# Mutating a nanobody against cgi121

The target was the EKC/KEOPS complex subunit cgi121 from *Schizosaccharomyces pombe*.

Target sequence: MILPLFPETQVHVFVYENVSNCAAIHEQLISQNPIYDYAFLDAATILYKKQVYSAIIRALEDRRDEQMKTKTIHSEVILSLSPKTEISSAFRQFSMTKKSKNIVVVKIDSKLTEEEEFERLDKLVEGNRVEFSDEELQKLIDFKVLKKNYKLDPSTLENPLASILSSIALRGYS

Starting nanobody, numbered sequentially along the chain: QVQLVESGGGLVQAGGSLRLSCAASGRTFTSYAMAWFRRAPGKEREFVAAISWRGGSTFYTDSVKGRFTISRDHAKNTVSLQMNSLRPEDTAVYYCAAEPGYSLFDTASEYDYWGQGTRVTVSA

Co-folded model of the target and the binder:
Amino acid sequence: MILPLFPETQVHVFVYENVSNCAAIHEQLISQNPIYDYAFLDAATILYKKQVYSAIIRALEDRRDEQMKTKTIHSEVILSLSPKTEISSAFRQFSMTKKSKNIVVVKIDSKLTEEEEFERLDKLVEGNRVEFSDEELQKLIDFKVLKKNYKLDPSTLENPLASILSSIALRGYS
Amino acid sequence: QVQLVESGGGLVQAGGSLRLSCAASGRTFTSYAMAWFRRAPGKEREFVAAISWRGGSTFYTDSVKGRFTISRDHAKNTVSLQMNSLRPEDTAVYYCAAEPGYSLFDTASEYDYWGQGTRVTVSA
């Protein structure tokens, strides 16, 4: 997919359920293996497509404006999901862990078609690909985690999407 | 809720300029991307320009690049469209739109909030 603001930047997003090898993937990420150069997110933290796209676009804007806080664009996506500026908190809250079961995987600056990137990613992830859609994400979310991460309460639950997106947009500026 | 009100439309001769303004009432739009769309008589609504929440990212349809400039003023909670070198084919009702987040899409279905529109007529 190509975002209109970043026409030379190809982005792919994949969703996997029932992943059996998150611990192995996690070890490769710690080792900084370049084959694993993706953002691996815990799907329990992601309810909306727009949540992921907003984090991607913020990360890309920060890269363009030389405002990145992390070393890679993929780690910057993880930070950009957080309402807070602390990097370690963002990774604890949104990154795939050894115990994750469902994941969202983001590739930025892909030189491949979606299906070519999928073929590469599918060799790394032992799980079942599902559609990147609000319908599938809703099946994988943990609402307790979502509420905690974005501090949602009954008074703000009427439109959680707007609250979440505002948190992503305003981090560091409110 | 959120309401958007456009102003600045009118009649202008080809080659002239107009500045459209869109004011938000009830809430700030500091966390919203903003866009202008237009609808010419007998045609579908089309994208004109979009601007990110901080104003650092802008996007234009090809037919207006170099002639139109989108900008925003956070203190006044407004977004503006400066239209220079106007042509008769720019005649349309111009709509301000907003959506939460960073998605600067050129598709009207991505925008949650809309103004009532302001008419621009460019005479030959």

All structures and binding effects here were computed rather than measured, so experiments might tell a different story.

## Thr30→Ser/Ala33→Val

The CDR1 mutant Thr30→Ser/Ala33→Val was predicted to be neutral. Neither it nor the starting nanobody could be placed reliably on the target, leaving no contacts to interpret. The starting design remained the running best.

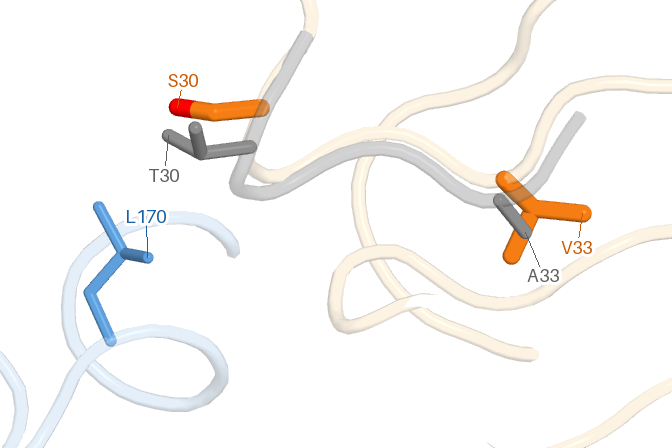
Thr30→Ser/Ala33→Val with target Leu170, showing old side chains in gray, new ones in orange and the target in blue. The close-ups each come from a single predicted structure, whose polar contacts are dashed; the discussion ignores those that don't recur across predictions.

## Thr30→Ser/Ala33→Gly

Thr30→Ser/Ala33→Gly was predicted to boost binding slightly and became the running best. A defined pose emerged, with binder Ser30 grazing target Leu170 and Gly33 making no consistent contact. Only position 33 distinguished this mutant from the previous one, so glycine appeared preferable to valine, perhaps because it left neighbouring loops room to settle.

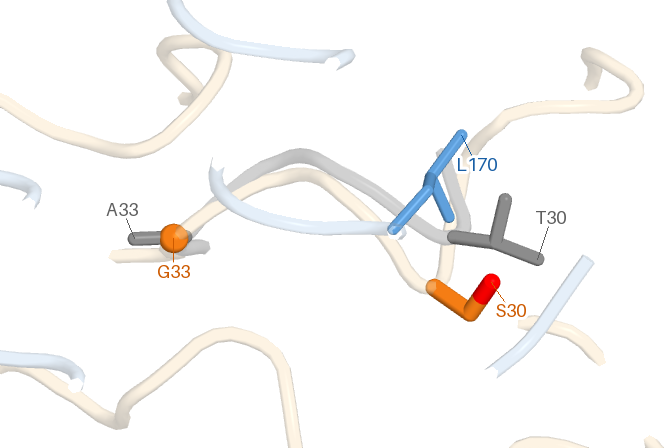
Thr30→Ser/Ala33→Gly with target Leu170.

## Leu104→Ile

With Leu104→Ile in CDR3, the modelled interaction got weaker, and the mutation was dropped. Leucine had rested against target Ile57, whereas the mutant had no dependable pose. Isoleucine is just as large but branches nearer the backbone, which may have suited this version of the loop poorly.

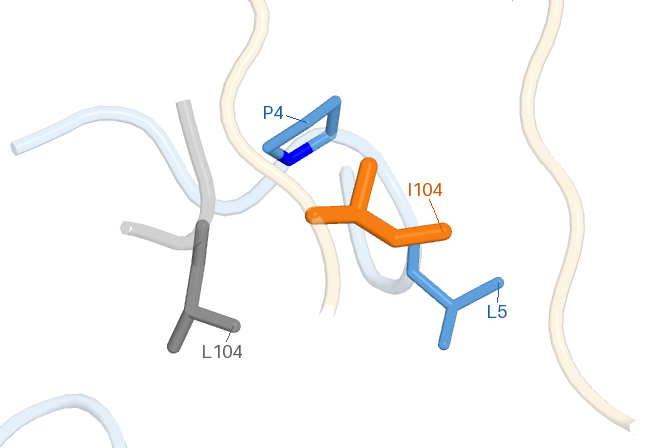
Leu104→Ile with target Pro4 and Leu5, the old binder superimposed on the new pose.

## Ser103→Ala/Asp106→Pro

The CDR3 pair Ser103→Ala/Asp106→Pro was expected to enhance affinity greatly and joined the running best. Ser103 had brushed target Lys50, while Ala103 brushed target Leu5. Position 106 stayed in marginal contact with target Pro4.

The clearer gains lay elsewhere: binder Tyr102 now hydrogen-bonded to and leaned against target Glu61, and binder Leu104 settled against target Lys50. Replacing two polar side chains near a hydrophobic patch may have reseated the loop, although neither mutation could be credited alone.

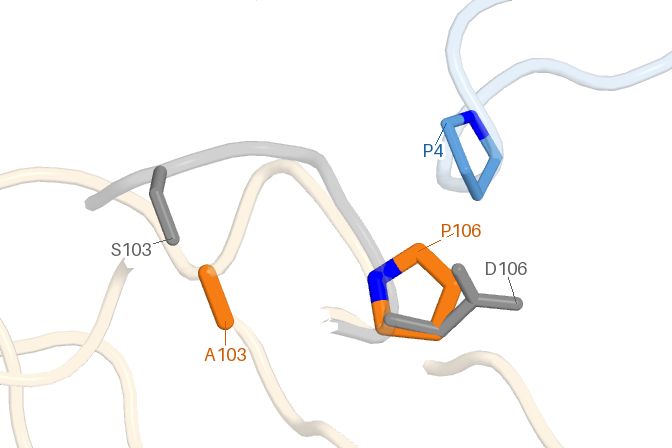
Ser103→Ala/Asp106→Pro with target Pro4, the old binder superimposed on the new pose.

## Ala50→Thr

Ala50→Thr in the binder's CDR2 was predicted to be deleterious and was not kept. Alanine had made no lasting target contact, and threonine only just reached target Leu5. Meanwhile, binder Tyr102 lost its packing against target Leu5 and Glu61, as did binder Leu104 against target Tyr53. The larger, branched side chain plausibly nudged CDR3 out of place.

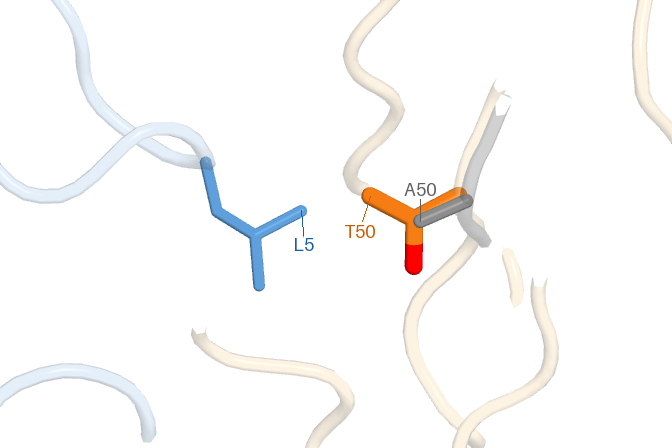
Ala50→Thr with target Leu5.

## Gly33→Ala/Phe59→Trp/Pro106→Asp

Gly33→Ala/Phe59→Trp/Pro106→Asp was expected to leave affinity about the same, so the running best stood. In CDR2, Trp59 covered target Pro4 and Leu5 as phenylalanine had, suggesting that either aromatic ring could serve this nonpolar patch. Neither Ala33 nor Asp106 engaged the target consistently. Packing was lost between binder Tyr102 and target Leu5, and between binder Phe105 and target Pro4. The contacts did not explain why this cost so little.

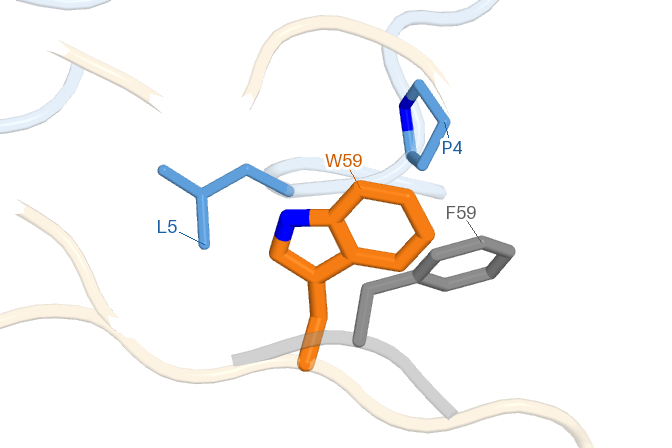
Phe59→Trp with target Pro4 and Leu5.

## Pro106→Asn

On its own, Pro106→Asn was predicted to be neutral, and proline was retained. Both residues merely skimmed target Pro4. The backbone of binder Gly56 lost its hydrogen bond to target Arg64, and binder Tyr102 drew away from target Leu5 and Ser54, without an evident penalty. Proline's rigid ring thus seemed dispensable in this background.

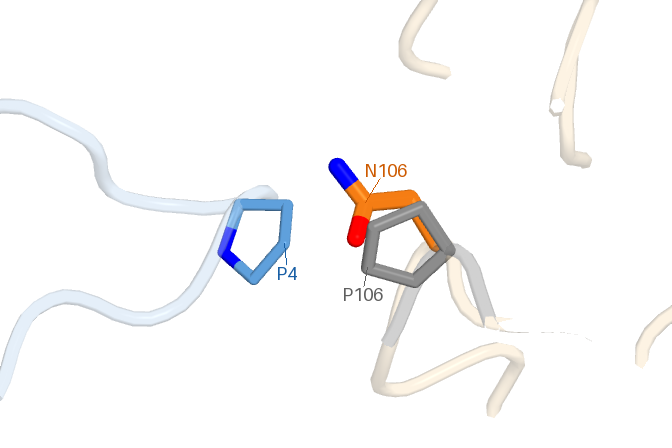
Pro106→Asn with target Pro4.

## Arg27→Phe/Gly33→Ala/Pro106→Asp

The modelled interface deteriorated with Arg27→Phe/Gly33→Ala/Pro106→Asp, and the mutant was set aside. CDR1 positions 27 and 33 had no persistent target contact before or after, and Asp106 touched target Pro4 as lightly as proline had. Direct contacts therefore offered no explanation.

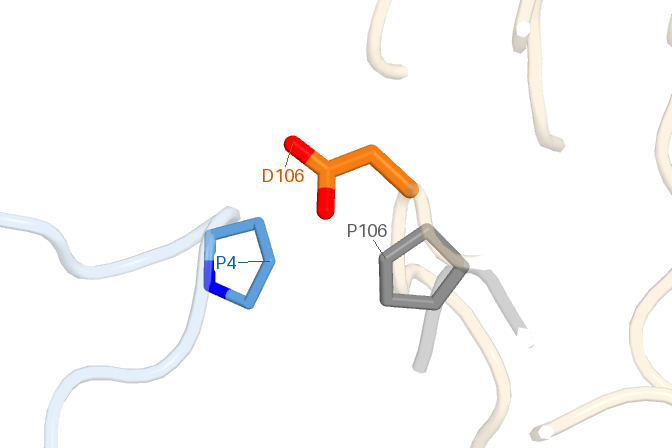
Pro106→Asp with target Pro4.

## Ser30→Thr/Ser31→Gly

Ser30→Thr/Ser31→Gly made the modelled interaction stronger and gave a new running best. The restored Thr30, with its extra methyl group, sat against target Leu170, which Ser30 had only grazed. Ser31 had hydrogen-bonded to target Ser166 and pressed against both it and Leu170, whereas Gly31 lightly touched target Ser166, Ala169 and Leu170.

Better nonpolar packing on this helix may have outweighed the lost hydrogen bond, since a polar group must give up water to form such a bond. The two mutations' shares were not separated.

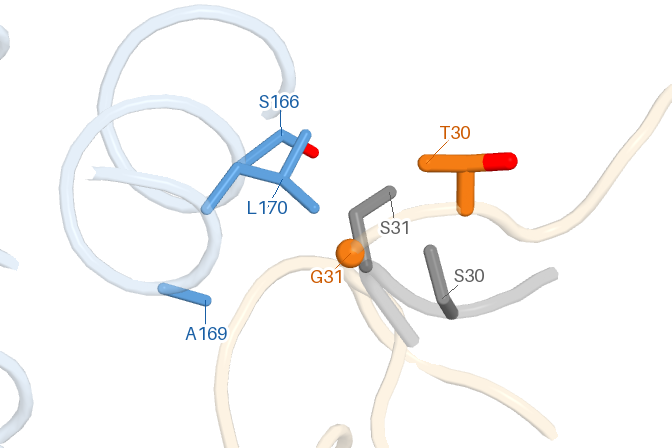
Ser30→Thr/Ser31→Gly with target Ser166, Ala169 and Leu170.

## Leu104→Ile/Pro106→Asn

Leu104→Ile/Pro106→Asn was predicted to diminish binding sharply and was discarded. Ile104 kept leucine's contacts with target Lys50 and Tyr53 and added target Ile57. Asn106 still skimmed target Pro4, and binder Glu110 gained packing against target Lys50. These changes did not account for the decline, a reminder that added contacts need not mean a better interface.

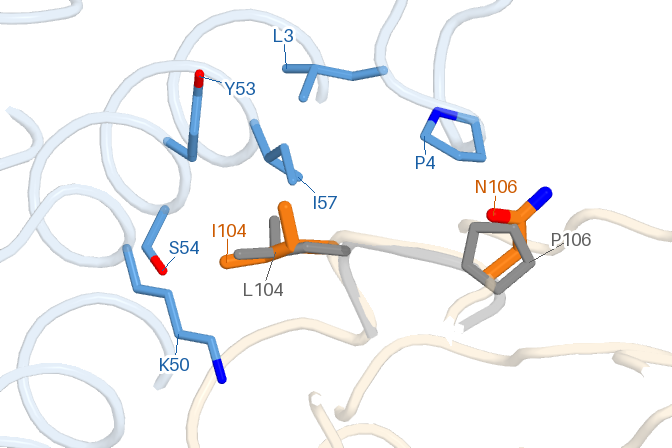
Leu104→Ile/Pro106→Asn with target Leu3, Pro4, Lys50, Tyr53, Ser54 and Ile57.

## Ser57→Ala/Leu104→Ile

With Ser57→Ala/Leu104→Ile, the modelled interaction hardly changed, and neither mutation was adopted. In CDR2, Ala57 gave up serine's hydrogen bonds to target Glu61 and Arg64, but lay against target Phe6 as well as Leu5. Ile104 again added target Ile57, while binder Pro100 lost its packing with target Leu165. New hydrophobic contact may have offset the losses, and the effect of Ile104 seemed to depend on the surrounding sequence.

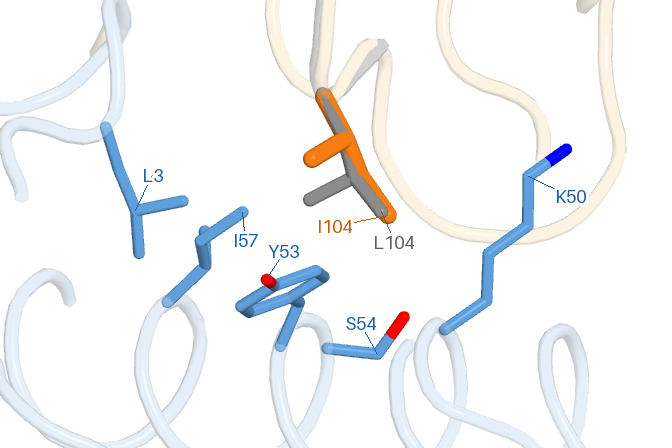
Leu104→Ile with target Leu3, Lys50, Tyr53, Ser54 and Ile57.

## Arg54→Leu/Phe105→Val

Arg54→Leu/Phe105→Val was expected to reduce affinity severely, leaving the running best unchanged. No reliable pose remained. Despite lying near the like-charged target Arg58, Arg54 in CDR2 had formed salt bridges with target Glu61, Asp62 and Asp65, and had both hydrogen-bonded to and rested on target Tyr173. Phe105 in CDR3 had nestled among target Met1, Leu3, Pro4 and Tyr53.

Leucine cannot pair with acidic groups, and valine lacks the reach of a phenyl ring, so either loss could have been responsible.

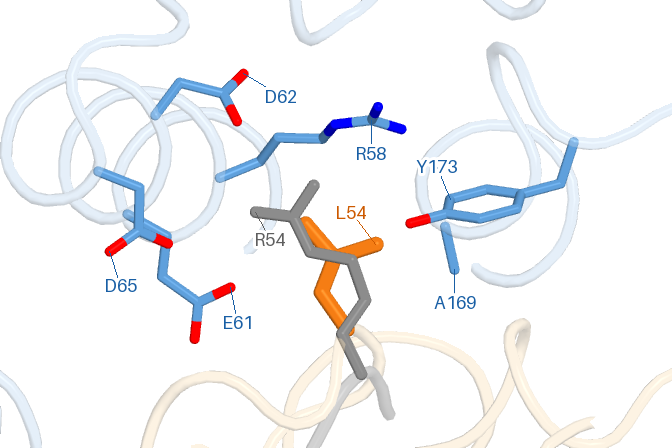
Arg54→Leu with target Arg58, Glu61, Asp62, Asp65, Ala169 and Tyr173.

## Phe105→Tyr

Phe105→Tyr was predicted to be strongly deleterious, so phenylalanine stayed. With just one added hydroxyl, the nanobody could no longer be positioned with confidence. The largely nonpolar site formed by target Met1, Leu3, Pro4 and Tyr53 probably lacked the space or a hydrogen-bonding partner for that group.

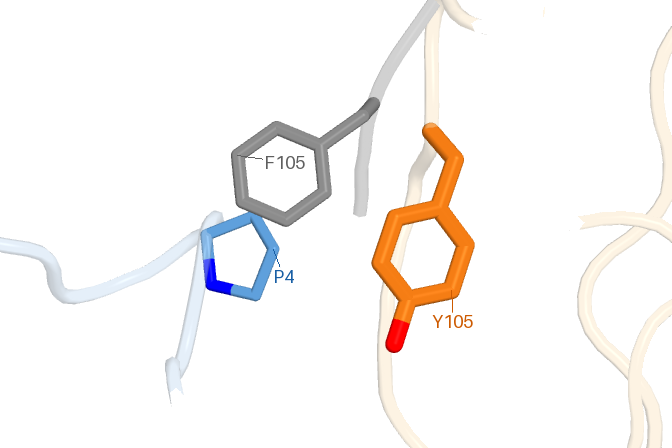
Phe105→Tyr with target Pro4, the old binder superimposed on the new pose.

## Thr30→Ser/Gly33→Ala/Pro106→Asp

Under Thr30→Ser/Gly33→Ala/Pro106→Asp, the modelled interface deteriorated greatly, and the mutant was not carried forward. Ser30 kept only a faint contact with target Leu170, Ala33 remained unengaged, and Asp106 fitted more closely against target Pro4. Elsewhere, hydrogen bonds from binder Ser52 to target Glu61 and from the binder's Gly56 backbone to target Arg64 disappeared, along with binder Tyr102's packing against target Leu5. These scattered losses suggested a shift across the interface that could not be assigned to one mutation.

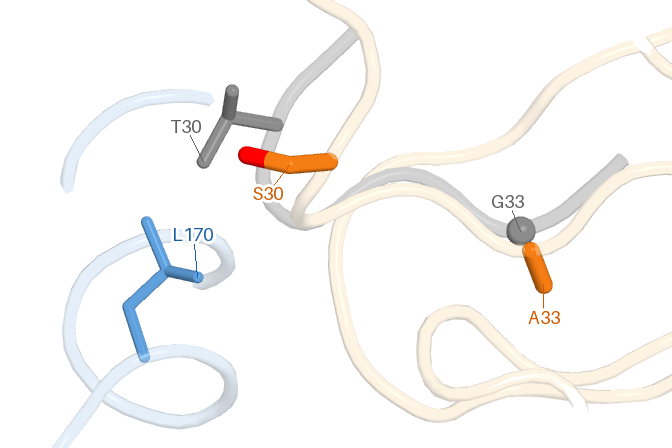
Thr30→Ser/Gly33→Ala with target Leu170.

## The resulting design and what cgi121 wants

The best design overall came from the Ser30→Thr/Ser31→Gly mutant. It differed from the start by Ser31→Gly/Ala33→Gly/Ser103→Ala/Asp106→Pro, had a confidently modelled interface and was predicted to bind far better.

Final sequence: QVQLVESGGGLVQAGGSLRLSCAASGRTFTGYGMAWFRRAPGKEREFVAAISWRGGSTFYTDSVKGRFTISRDHAKNTVSLQMNSLRPEDTAVYYCAAEPGYALFPTASEYDYWGQGTRVTVSA

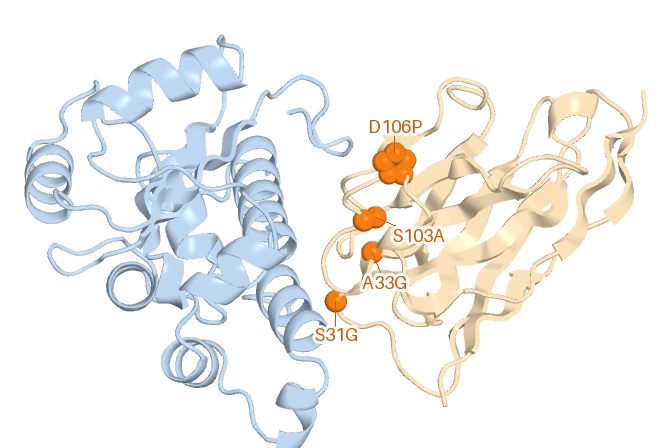
The whole final complex, with the target in pale blue, the binder in pale orange and side chains that differ from the start as orange spheres.

The predictions favored hydrophobic side chains against the target's N-terminal loop and the helix bearing its Tyr53 and Ile57. On the binder, this meant an aromatic ring at 59, tyrosine at 102, preferably leucine at 104, and phenylalanine at 105. Binder Thr30, Trp53 and Pro100 added packing along the target's C-terminal helix.

They also favored matched polar groups: binder Arg54 facing target Glu61, Asp62 and Asp65, binder Glu99 and Glu110 facing target Lys50, and binder Ser52, Gly56 and Ser57 hydrogen-bonding around target Glu61 and Arg64. Many of these preferences rested on modelled contacts rather than isolated mutations.

Around this core, the predictions favored glycine at binder positions 31 and 33 and alanine at 103, alongside proline at 106. They argued against threonine at 50, tyrosine at 105, and removing Arg54 and Phe105 together. Mutants carrying Ile104, or restoring both Ala33 and Asp106, were predicted to be neutral at best.